# Pairing a minibinder with the sheet of a heme NO-binding domain

The site on the heme NO-binding domain-containing protein of Enhygromyxa salina poses a mixed chemical problem. It is mostly β-sheet, with backbone groups available for hydrogen bonding and with greasy side chains lying among charged ones. A binder has to cover this surface while making up for the water it strips from the polar groups.

Target sequence: MAGMVLGRYFKLVVTQLLDASAGLDQLAARVESLDDAGEYDWAEFTAAVRLAAATVTELDLVSIGKRIVAASKPEFERWGFDSAEAVLTDLDTPFGAAIIDPPEHDRMTTAKYEPGYAVLRAGAVHPPALVEGYLRGVVEMYGGSVNDLACHKVHMDGQPFHLIELRWWTPSRVTRRLSSSPRVRRVA

Starting minibinder, 63 residues: GVLDYTVKAPGATNAEFRAATRKIAKFSAKVSSDPENIAAHEAELREDLARVFSGPFTLEVRQ

Modelled complex:
């Protein structure tokens, strides 16, 4: 069953990929025609991602993924996801906010979480280097550093996905708590 | 280590596959922290999957 995706997200992701690729004039024209508030087929989106990413290097895909989540940071914060921990505990909510009923196997979700360690799951429709960029970007945009990232392949009932082990450090967790001491709250 | 998993479970439900994914994530964490005992961790994963899937299944894990 097909899902839908908001035009704003379609345009954000595919435009970033097109900036790193060449010779995709028809796709570029399609992306320019999309309405931010419109809803478009998930299958059209994933095909566009596959086509635009096909000639993009893994290093560039990582960089693009970081830029996409950085551009999404204001929306994440409006939804209450204001730390790497908040996002990585519940990956599906912020990353699925612009998607309506995608196939279950296409989702990006959190399979395991502990402080400083997580295992994330991403459907194979997402290029793995792009997902790596998303995860590194989430950690870095909230002031952390990735200590280790390992991407495992899983073929489950013929539907491939990746499991990404992520270890990270956020020195600003301690620093933010110390530097954000409440000076205005004397009543309580 | 990066690992490559193949799981076949004819007739399994989406809920069973989600539970299996969580068991694979647990195994991955154990191997990451204790790589010298991967065979023991793999045996535990097979037992976990046997409790997850109501029907037959196979698991292959490659390095």

All structures and outcomes here are computed predictions that no measurement has verified. Each round applies one or more swaps to the reference, meaning the best design so far.

## Round 1: Y5K

Could Y5K, in the binder's first strand, give it a tighter hold on the target?

Result: No, the predicted hold is far looser. Binder Y5 pairs its backbone with target K153 and H155 and rests against target V154. With lysine, the model finds no reliable bound arrangement. A positive charge may sit poorly beside that valine and lysine, and the starting design remains the reference.

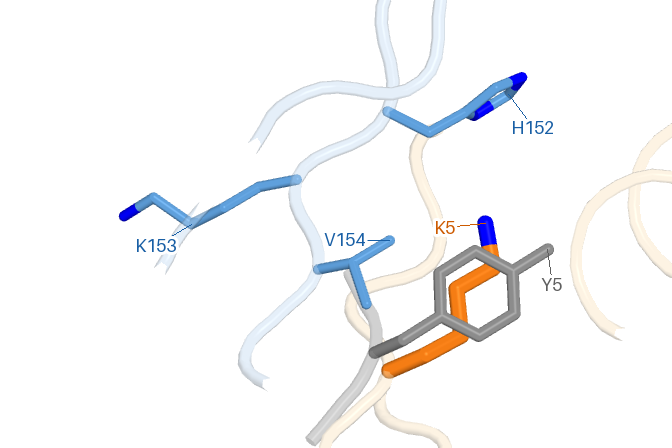
Y5K near target H152, K153 and V154, with the old side chain gray, the new one orange and target residues blue. Here and below, any dashes link polar atoms that lie close in one sampled model; some don't hold up in repeat predictions, and the text doesn't count them.

## Round 2: S28K/S32Y

What is the expected binding outcome of S28K/S32Y, in the first helix?

Result: Probably much diminished binding. Binder S28 hydrogen-bonds to target H152 and E165, and binder S32 to target R167. The variant cannot be placed with confidence. The larger side chains may crowd the sheet, though neither swap can be blamed separately, and both are dropped.

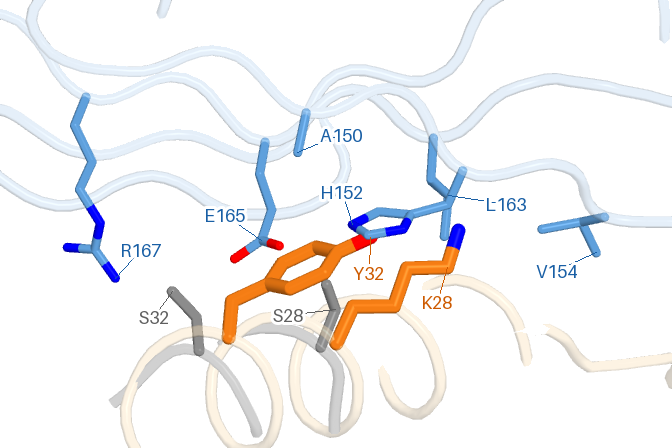
S28K/S32Y laid onto the earlier design's pose, near target H152, L163, E165 and R167.

## Round 3: V7F

Is V7F, in the first strand, favourable or unfavourable for binding?

Result: Strongly unfavourable, by prediction. Binder V7 pairs with the backbone of target H155 and D157 and nestles against target M156. Phenylalanine leaves no convincing complex, perhaps because its ring is too large for the space. Valine stays.

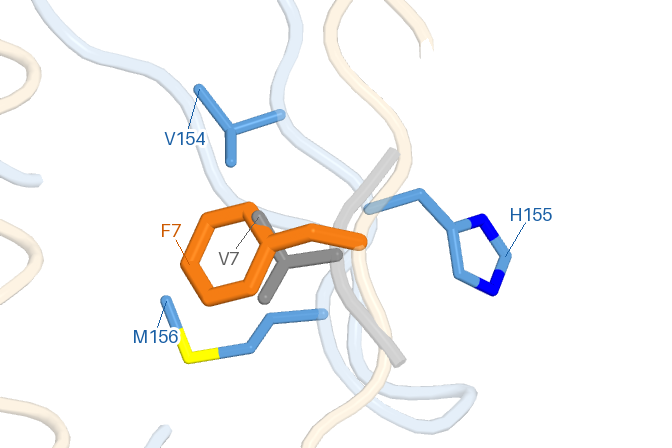
V7F beside target V154, H155 and M156.

## Round 4: G1D

Suppose G1D is introduced at the binder's N-terminus. What happens to binding?

Result: Predicted binding stays put. Glycine and aspartate both only graze target H152, so the added charge seems to have little to act on. The reference is unchanged.

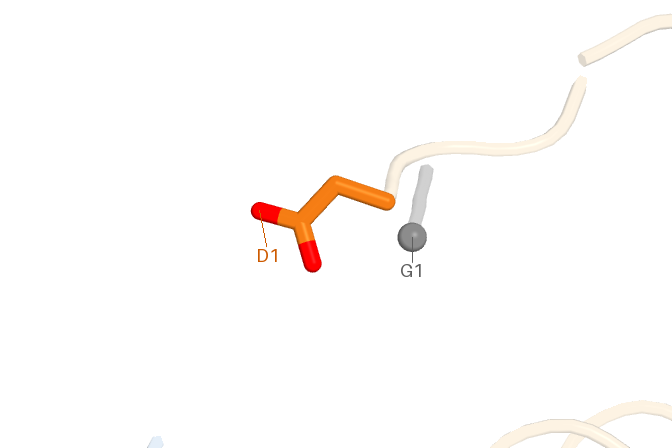
G1D, with no target residue close enough to be drawn.

## Round 5: A29F

How is binding affected by A29F, in the first helix?

Result: Very negatively, in the model. Binder A29 lies against target K112 and Y117, whereas the variant has no dependable docking position. A methyl group probably lets the helix approach more closely than a phenyl ring allows, and alanine is kept.

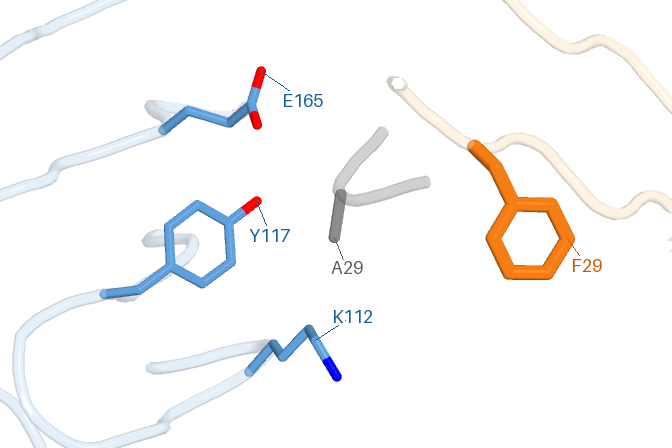
A29F laid onto the earlier design's pose, near target K112, Y117 and E165.

## Round 6: K26D

How is the thermodynamic favourability of binding affected by K26D, in the first helix?

Result: It is predicted to go up sharply. Binder K26 only brushes target K112, a like charge, while aspartate forms a salt bridge with it. Trading repulsion for attraction plausibly explains the gain, which comes even though binder V7 loses its backbone hydrogen bond to target D157. K26D joins the reference.

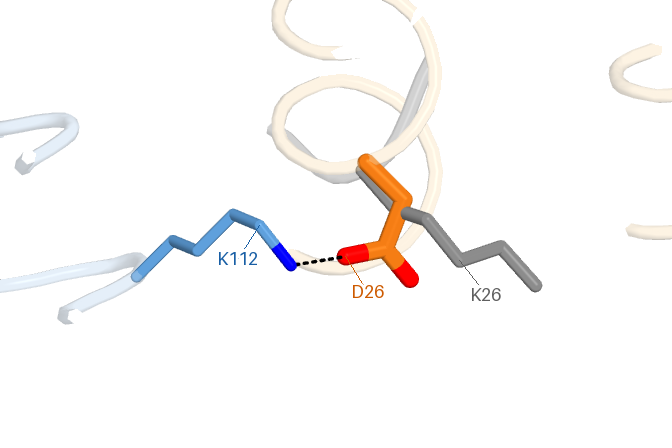
K26D beside target K112.

## Round 7: A25M/D26S

Could A25M/D26S, in the same helix, tighten the binder's hold?

Result: No, the modelled hold is far looser. Binder A25 sits against target A111 and V119, and binder D26 pairs with target K112. No trustworthy complex emerges for the variant. Methionine may overfill its space and serine cannot form the salt bridge, but their shares of the loss are unknown. Neither is kept.

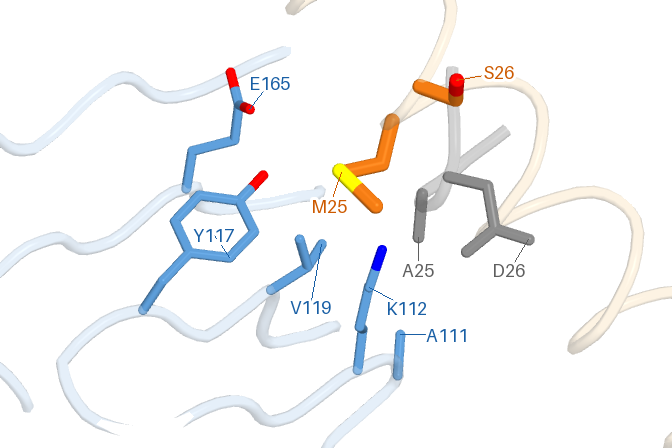
A25M/D26S near target A111, K112, Y117 and V119.

## Round 8: L3I

What binding outcome is expected from L3I, in the first strand?

Result: Probably unchanged binding. Both residues hydrogen-bond through their backbone to target H152 and K153. Isoleucine adds packing against that histidine without evident benefit, so the reference keeps leucine.

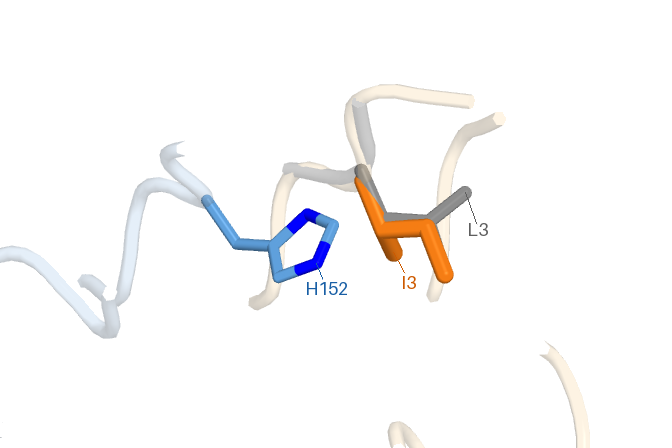
L3I beside target H152.

## Round 9: G1L

Is G1L, at the N-terminus, favourable or unfavourable for binding?

Result: Neither; it looks neutral in the model. Glycine skims target H152, and leucine skims both H152 and A150 of the target. It presumably buries too little greasy surface to matter and is not carried forward.

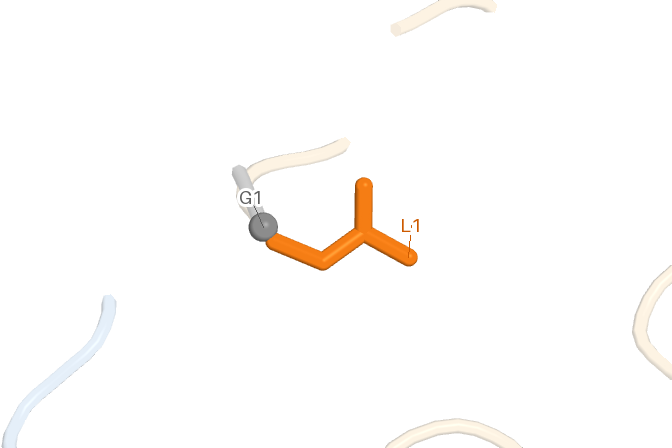
G1L, with no target residue near enough to be shown.

## Round 10: D4W/D26E

What happens to binding with D4W/D26E, which alters the first strand and first helix?

Result: Predicted binding decreases greatly. Binder D4 lightly touches target K153 and H155, and tryptophan settles against that lysine. Binder V7 also regains its backbone bond to target D157. However, binder E26 makes only glancing contact with target K112, and the salt bridge is gone.

The bridge may depend on side-chain length as well as charge, although removing the acid at position 4 could also contribute. The reference keeps both aspartates.

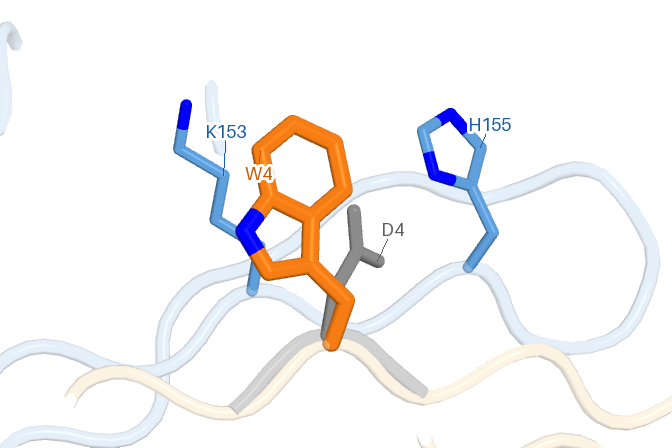
D4W beside target K153 and H155.

## Round 11: V2T/I38R

How is binding affected by V2T/I38R, in the N-terminal loop and second helix?

Result: It isn't, really, according to the model. Binder V2 has faint contact with target C151 and H152, while threonine leans on the cysteine. Binder position 38 makes no lasting target contact as either isoleucine or arginine. Neither swap is adopted.

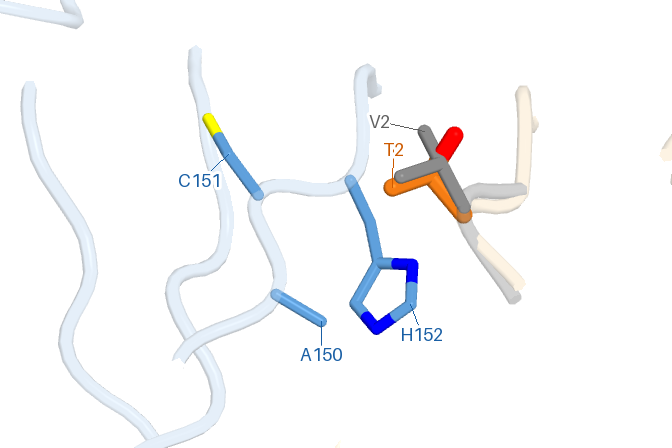
V2T near target A150, C151 and H152.

## Round 12: D4A

How does D4A, in the first strand, affect the thermodynamic favourability of binding?

Result: It is predicted to go down. Aspartate only grazes target K153 and H155, and alanine still grazes the lysine, so the contacts do not explain the loss. Longer-range attraction between the acid and that lysine is one possibility. Binder D4 stays.

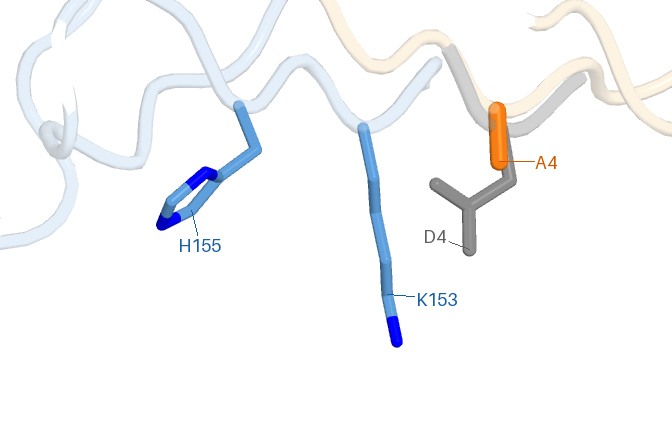
D4A beside target K153 and H155.

## Round 13: S28I

Could S28I, in the first helix, give the binder a tighter hold?

Result: Yes, a tighter hold is predicted. Serine hydrogen-bonds to target H152 and E165 and rests against the glutamate. Isoleucine gives up those bonds but fits against target V119, H152, L163 and E165. Binder Y5 also gains contact with target H152, and binder T21 with target L163.

Filling this partly greasy patch appears to be worth more than the hydrogen bonds, for which water competes. S28I enters the reference alongside K26D.

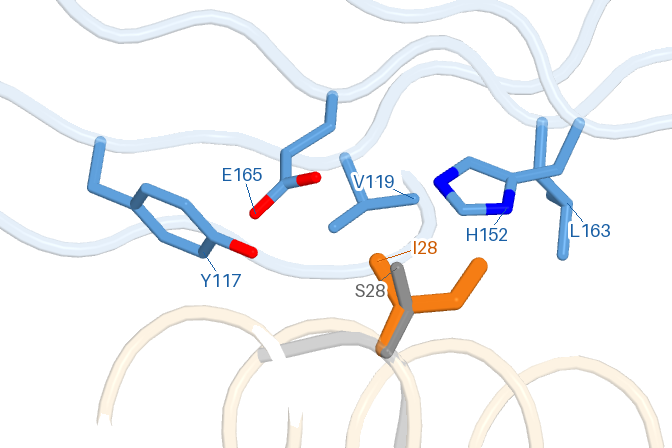
S28I among target Y117, V119, H152, L163 and E165.

## Round 14: Y5I/F17K

What is the expected binding outcome of Y5I/F17K, in the first strand and first helix?

Result: Probably improved binding. Binder I5 keeps the backbone pairing with target K153 and H155 but loses tyrosine's packing against target H152 and V154. Binder K17 lies along target M156 and D157, as phenylalanine does, and adds a salt bridge to the aspartate.

Elsewhere, binder L3 gains packing with target H152, binder I24 meets target V154, and the backbone of binder A9 bonds to target D157. Binder I28 loses contact with target V119. The new charge pair and isoleucine's preference for strands may both help, but neither swap is tested alone. Both join the reference.

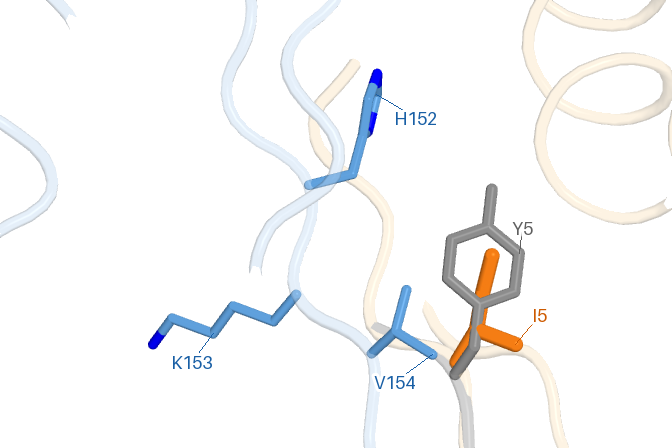
Y5I beside target H152, K153 and V154.

## Round 15: L3Y

Is L3Y, in the first strand, favourable or unfavourable?

Result: Neither; predicted binding is similar. Like leucine, tyrosine rests on target H152 and bonds through its backbone to target H152 and K153. Together with L3I, this suggests that the backbone matters more here than side-chain shape. Leucine remains.

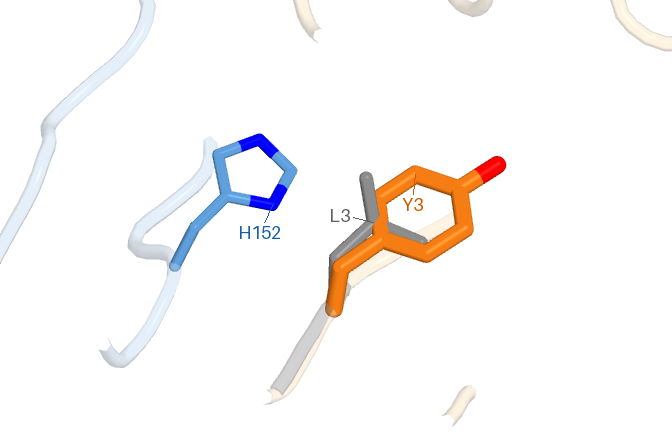
L3Y beside target H152.

## Round 16: A9P

Suppose A9P is introduced in the loop after the first strand. What happens to binding?

Result: Computed binding stays about level. Alanine's backbone hydrogen bond to target D157 gives way to proline's packing against the same residue, and binder A20 loses contact with target M156. The changes may roughly cancel, and the reference stands.

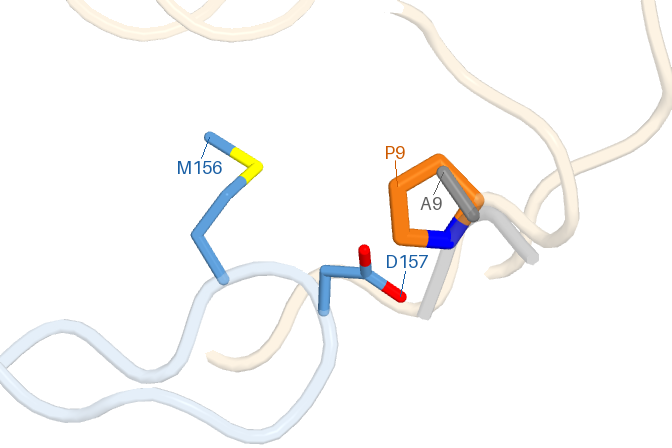
A9P near target M156 and D157.

## Round 17: A9R/I28K

How is binding affected by A9R/I28K, in that loop and the first helix?

Result: Very negatively, the model predicts. Binder R9 only brushes target D157, without alanine's backbone bond. Binder K28 touches and hydrogen-bonds to target H152 but lacks isoleucine's packing against target L163 and E165. Binder T6 gains packing with target H155, while binder L3 loses it with target H152.

Lysine at position 28 also features in the large loss of round 2, which suggests a poor fit, but both rounds include another swap. Neither swap is retained.

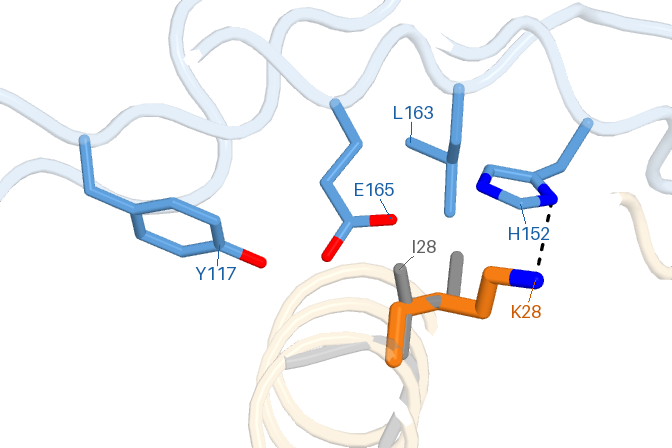
I28K among target Y117, H152, L163 and E165.

## What does this target want from a binder?

The best design is the reference from round 14, carrying Y5I/F17K/K26D/S28I. It is predicted to bind far better than the start, and its interface is modelled with confidence.

Final sequence: GVLDITVKAPGATNAEKRAATRKIADFIAKVSSDPENIAAHEAELREDLARVFSGPFTLEVRQ

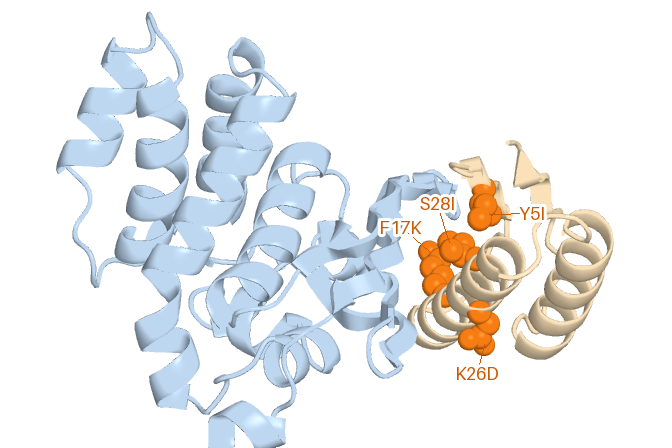
The whole final complex, with the target pale blue, the binder pale orange and the side chains that differ from the start as orange spheres.

The predictions favour a strand whose backbone, at binder positions 3, 5 and 7, pairs with target K153, H155 and D157. Position 3 accepts leucine, isoleucine or tyrosine. Position 5 suits tyrosine or, alongside F17K, isoleucine, and position 7 suits a compact valine.

Along the first helix, they favour isoleucine at binder position 28, against target H152, L163 and E165, with small alanines at 29 and probably 25. Binder A20, T21 and I24 cover the greasy patch of target M156, F161, V154 and L163. Complementary charges surround this core: binder D26 meets target K112, binder K17 meets target D157, and binder R18 meets target E104. Binder S32 adds hydrogen bonds to target E165 and R167.

The predictions argue against lysine at binder position 5 or 26, phenylalanine at 7 or 29, and alanine in place of the aspartate at 4. Less firmly, since the evidence comes from paired swaps, they also disfavour lysine at 28 and serine or glutamate at 26.